How can a small helical protein grip a surface where greasy side chains sit next to charged ones? It has to displace water from the nonpolar parts without burying a charge that has no partner. Ferrous iron transport protein A poses this problem for an 83-residue minibinder.

Target sequence: MRLCEVEPGRSVRVKRITGGPVGRFMEMGLLPGTEVKVVKRAPLGDPIEVIVRGYRLSLRLEEAKYLEVE

Starting binder sequence: GDEEEEAEEFANLLLQWIDELDEDEGLDDERFRRRMKTVFSVLAEIFGISEEDREEFLEQLNTGDREAIKKAFKRFVRRLLNQ

Modelled complex:
Amino acid sequence: MRLCEVEPGRSVRVKRITGGPVGRFMEMGLLPGTEVKVVKRAPLGDPIEVIVRGYRLSLRLEEAKYLEVE
Amino acid sequence: GDEEEEAEEFANLLLQWIDELDEDEGLDDERFRRRMKTVFSVLAEIFGISEEDREEFLEQLNTGDREAIKKAFKRFVRRLLNQ
């Protein structure tokens, strides 16, 4: 399952990074083993707001698709 | 298995990332140090490290040049691979 497919309100764990802006993911703390809670989606469906290690972050779906989660 | 391959792939991404970060001509030293600290802190929390290793890296982060910081980070990544 990819992070872009996760419904708001769910918490998932990053399994692996499959591509995309890897440096940005690392700096945001979106690394294998990290818990991510999907908080909401913008009214147009993009971006999504997530909580990682207590911090709120915005991700576009085109970024989130590169994060495999479980 | 797949888990071992995924761990090696992740470690290779980390090593590649640090080389690319060092080569970024638009990145000043302050931003370089901040990015290194952020990623190191996340990795240390997730995988666990000794307080001695944490202090060693943070000392290099505060006092070293980019090469010293990069070397310290690569050493840390290699330790994660060996667990």

All structures and binding outcomes here are computed, not measured. Each candidate is made from, and compared with, the best design so far, called the parent sequence. Mutations are always in the binder.

## Candidate 1

W17Y changes helix 1 and T63S changes helix 3. The starting binder has no reliable placement on the target, so its contacts are unknown. Is this variant worth pursuing?

Result: No, it is predicted to bind worse. Its placement is also uncertain, so no contact explains the loss.

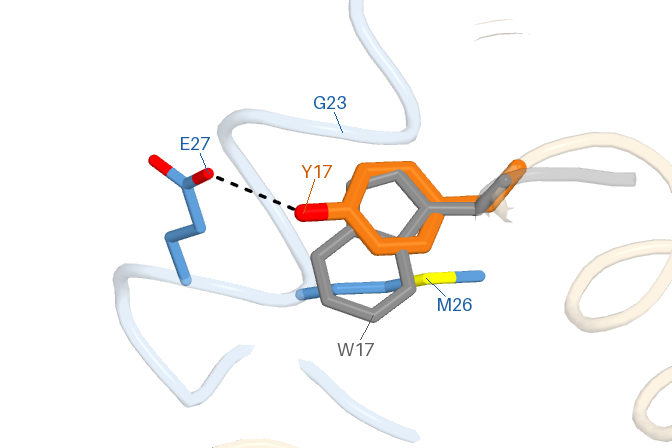
W17Y near target G23, M26 and E27, with the old side chain gray, the new one orange and target residues blue. Throughout, dashed lines are the polar contacts of just the one model drawn; the text goes by what most predictions agree on, which may be fewer bonds.

## Candidate 2

W17K puts a charge in helix 1, while S41Q lengthens a polar side chain in helix 2. How does affinity respond?

Result: Predicted affinity decreases. Without a dependable bound structure, the cause stays open.

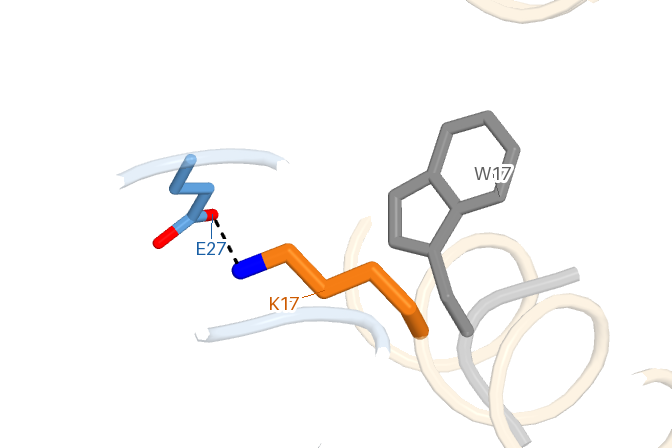
W17K near target E27, with the old binder overlaid on the new pose.

## Candidate 3

V39N and L43H make two greasy helix 2 positions polar. If your budget covers only improvements, does this pair qualify?

Result: It doesn't; computed binding goes down. Losing nonpolar packing may unsettle the fold, but there are no trustworthy contacts to consult.

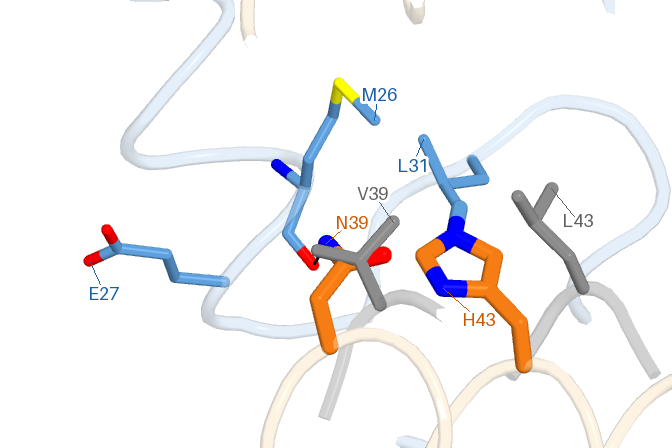
V39N and L43H near target M26, E27 and L31.

## Candidate 4

W17Y returns with A68R in helix 4. A colleague expects poorer binding than the parent sequence gives. Do you agree?

Result: The prediction sides with your colleague. Again no clear pose emerges, and the starting binder remains the parent sequence.

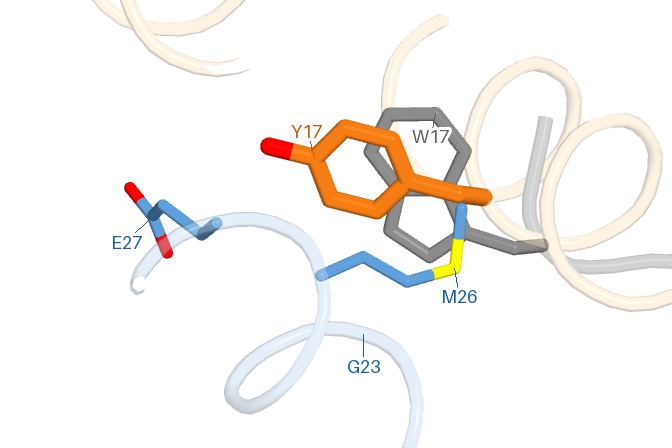
W17Y beside target G23, M26 and E27.

## Candidate 5

W17Y now comes with E6A, which removes a negative charge from helix 1. Is this combination worth pursuing?

Result: Yes, it is predicted to bind better, and it becomes the parent sequence. A defined pose appears, with A6 against target R16 and Y17 against target G23 and M26. Glycine plausibly leaves room for a ring to lie close to the target helix. Yet W17Y also occurs in two losing candidates, so its companion mutation seems to matter.

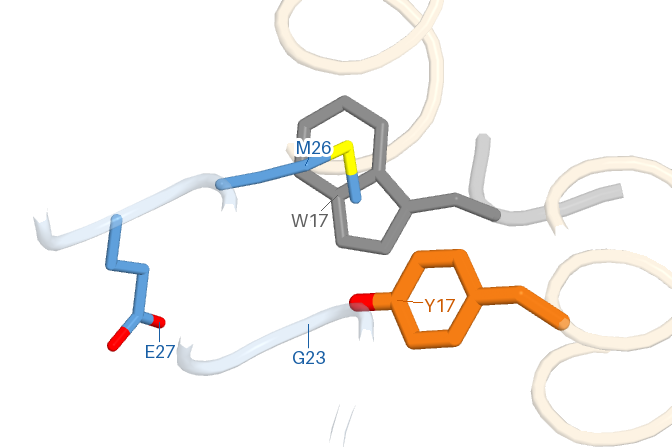
W17Y with target G23, M26 and E27.

## Candidate 6

N12V replaces a helix 1 residue with no lasting target contact, and I46L alters a helix 2 residue resting on target P32. What happens to affinity?

Result: Modelled affinity increases, and both mutations are kept. V12 stays off the interface and L46 only grazes P32, so the contacts do not explain the gain.

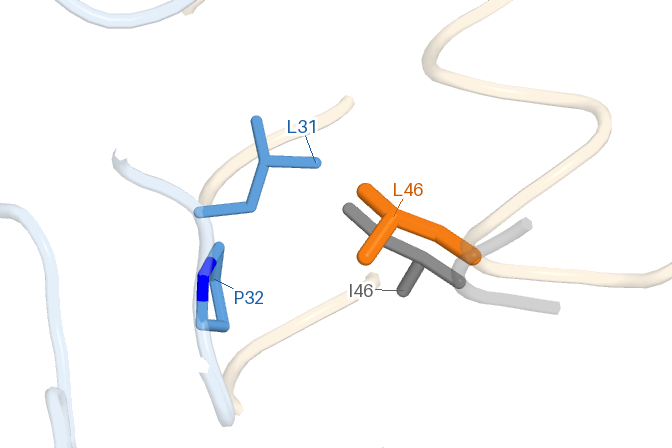
I46L near target L31 and P32.

## Candidate 7

L13A shortens a helix 1 side chain touching target I17, G19 and V22. V42L enlarges one in helix 2 touching target M26 and L31. Does the pair earn a place in your budget?

Result: It doesn't; predicted binding falls sharply and the pose becomes uncertain. Alanine may leave a gap, leucine may crowd the target, or both.

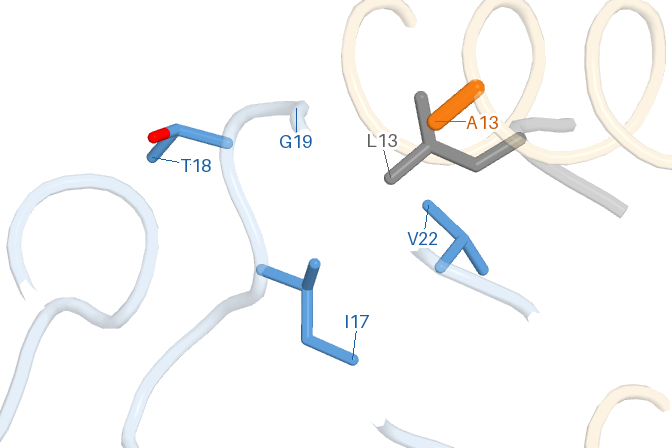
L13A near target I17, T18, G19 and V22.

## Candidate 8

R35K in helix 2 and R78D in helix 4 replace arginines that make no consistent target contact. Is your colleague right to expect weaker binding?

Result: No, computed binding is stronger, and both mutations carry forward. K35 forms a salt bridge with target E27, while D78 stays off the interface. The new charge pair is a likely contributor, though neither mutation is tested alone.

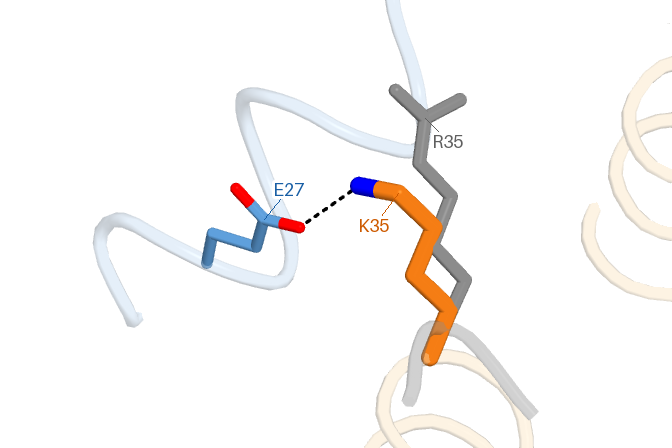
R35K near target E27.

## Candidate 9

A44V in helix 2 and F73M in helix 4 change nonpolar residues that have no regular partner on the target. Is this variant worth taking further?

Result: Yes, it is predicted to bind better, and both join the parent sequence. Neither new residue engages the target, but binder A6 now reaches target P32. Repacking within the binder may adjust how its helices sit.

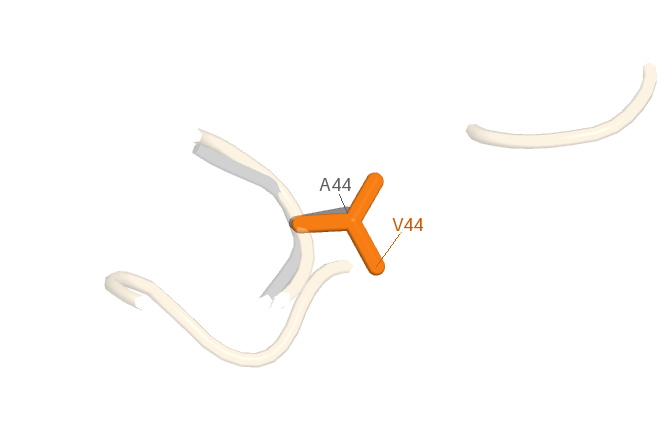
A44V, with no target residue close enough to draw.

## Candidate 10

L13F puts a ring where leucine meets target I17, G19 and V22. L46I restores isoleucine where leucine brushes target L31 and P32. What is the effect on affinity?

Result: Predicted affinity drops steeply. F13 touches target T18, G19 and V22 but misses I17, I46 only skims P32, and binder A6 loses P32. The rigid ring may fit this spot less well than leucine, although the reversal at 46 could share the blame.

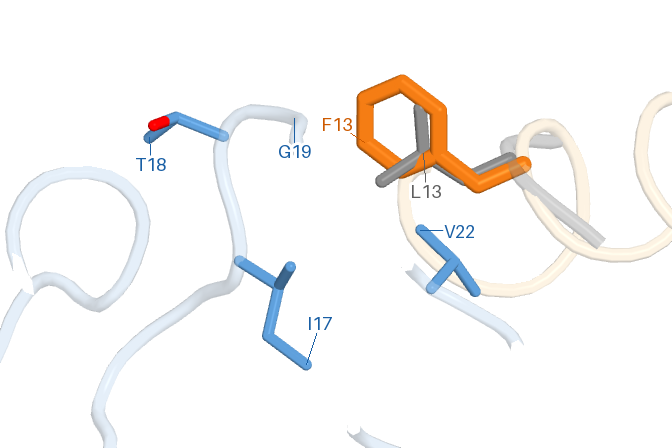
L13F near target I17, T18, G19 and V22.

## Candidate 11

In helix 1, L14M replaces a residue that just reaches target M26, and Y17F removes the hydroxyl from a ring lying on target V22, G23 and M26. Would you fund this as an improvement?

Result: No; computed binding goes far down. M14 settles against V22 and M26 and F17 keeps G23 and M26, while binder A6 loses target P32. Methionine may displace the ring from V22, or the hydroxyl may matter, but the contacts cannot decide.

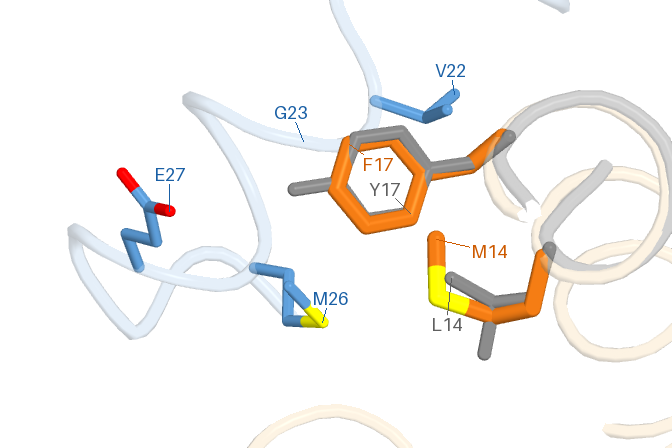
Y17F and L14M near target V22, G23, M26 and E27.

## Candidate 12

Also in helix 1, E3D shortens a residue that grazes target R13, and F10W enlarges a ring nestled among target I17, V22, L31 and P32. Your colleague expects a loss. What is your opinion?

Result: Your colleague matches the prediction, which is for much weaker binding. D3 makes no lasting contact, W10 merely brushes target M26 and P32, and the binder shifts. Its E9 and L13 move onto P32 and its L14 onto M26, while its A6, L13 and T38 lose target R16, G19 and M26, respectively. Tryptophan is probably too large for phenylalanine's place.

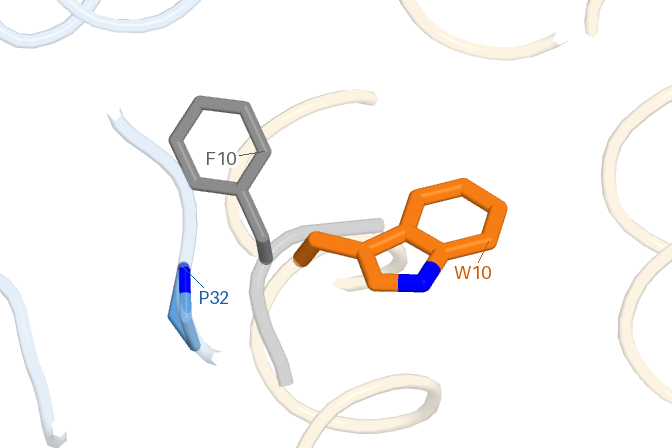
F10W near target P32, with the old binder overlaid on the new pose.

## Candidate 13

A6P, F10S and K35E arrive together. A6 touches target R16 and P32, F10 meets target I17, V22, L31 and P32, and K35 pairs with target E27. Is the trio worth pursuing?

Result: No, it is predicted to bind far worse, with no reliable pose. Each mutation is suspect: proline can disrupt a helix, serine gives up a broad nonpolar surface, and glutamate should repel E27.

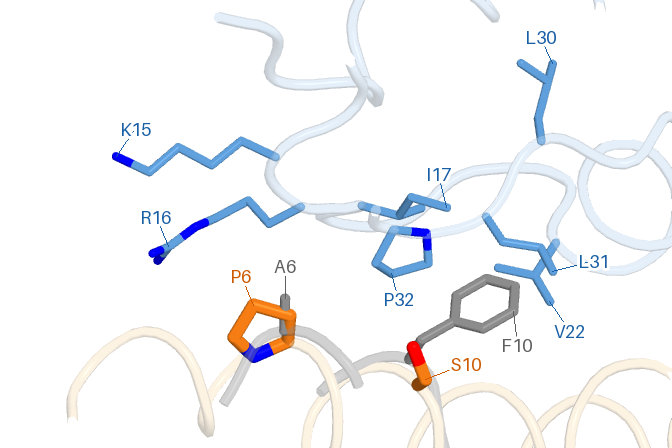
F10S and A6P, overlaid on the earlier pose, near target K15, R16, I17, V22, L30, L31 and P32.

## Candidate 14

Y17L removes the ring covering target V22, G23 and M26, and V42M lengthens the side chain facing target M26 and L31. How does affinity change?

Result: Modelled affinity decreases greatly, and the binder cannot be placed reliably. Leucine may be a poor substitute for a flat ring, and methionine may overfill position 42.

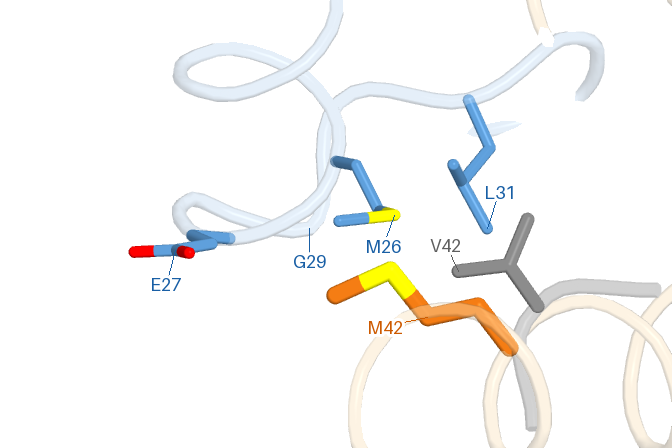
V42M, overlaid on the earlier pose, near target M26, E27, G29 and L31.

## Candidate 15

E9Q neutralizes the helix 1 salt-bridge partner of target R16, and Y17V puts valine where tyrosine covers target V22, G23 and M26. Does this qualify for your budget?

Result: It doesn't; predicted binding is much weaker and the pose is unresolved. The lost charge pair and the shorter reach at 17 could each contribute.

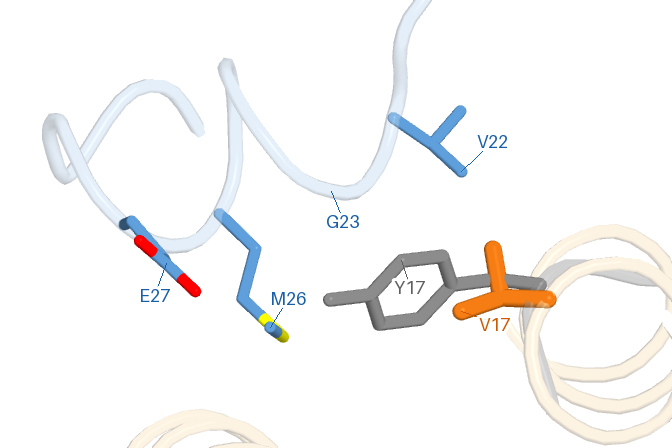
Y17V, overlaid on the earlier pose, near target V22, G23, M26 and E27.

## Candidate 16

L13I and Y17T alter residues that together span target I17, G19, V22, G23 and M26. Does binding suffer, as your colleague suspects?

Result: Yes, computed binding is far poorer, with no settled pose. Both new side chains branch next to the backbone, which may weaken helix 1 and spoil its fit.

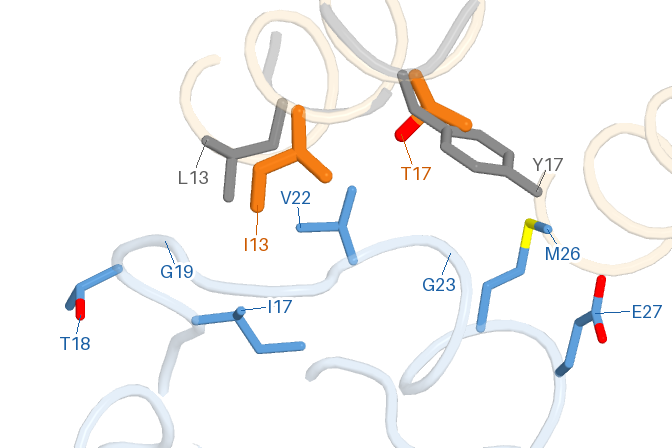
L13I and Y17T, overlaid on the earlier pose, near target I17, T18, G19, V22, G23, M26 and E27.

## Candidate 17

L14I in helix 1 accompanies V39T and V42A in helix 2. L14 grazes target M26, V39 rests on it, and V42 touches both it and target L31. Is this set worth pursuing?

Result: Yes, it is predicted to bind better, and all three are kept. I14, T39 and A42 all lie against M26, and A42 retains L31. Binder F10, T38 and L46 gain packing with target M26, E27 and L31, respectively, though A6 loses target P32. A smaller residue at 42 may let the helices settle closer, which fits the losses with leucine and methionine there, but no candidate isolates it.

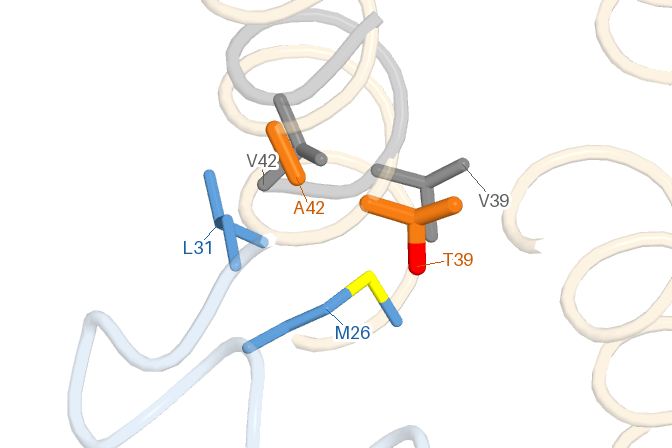
V42A and V39T near target M26 and L31.

## What this target wants

Candidate 17 is the best design overall and is predicted to bind far better than the start. It carries E6A, N12V, L14I, W17Y, R35K, V39T, V42A, A44V, I46L, F73M and R78D.

Final sequence: GDEEEAAEEFAVLILQYIDELDEDEGLDDERFRRKMKTTFSALVELFGISEEDREEFLEQLNTGDREAIKKAMKRFVDRLLNQ

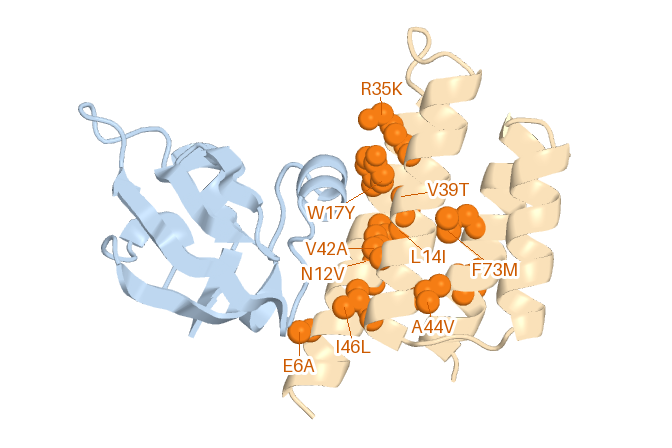
The final complex, with the target pale blue, the binder pale orange and side chains that differ from the start as orange spheres.

The predictions favor two helices bearing carefully sized, mostly nonpolar side chains. On helix 1, F10 spans target I17, V22, M26, L31 and P32, L13 covers target I17, G19 and V22, and Y17 lies over target G23 and M26. Binder I14 and the compact T38, T39 and A42 of helix 2 also gather around M26, while L46 meets target L31 and P32.

Around this core, they favor complementary charges: binder E9 with target R16, K35 with target E27, and E45 with target R53. The small A6 also rests against R16.

Because every candidate combines mutations, the warnings are inferences. The predictions favor keeping phenylalanine at 10, leucine at 13 and tyrosine at 17, and avoiding bulk at 42, proline at 6, and the loss or reversal of the charges at 9 and 35.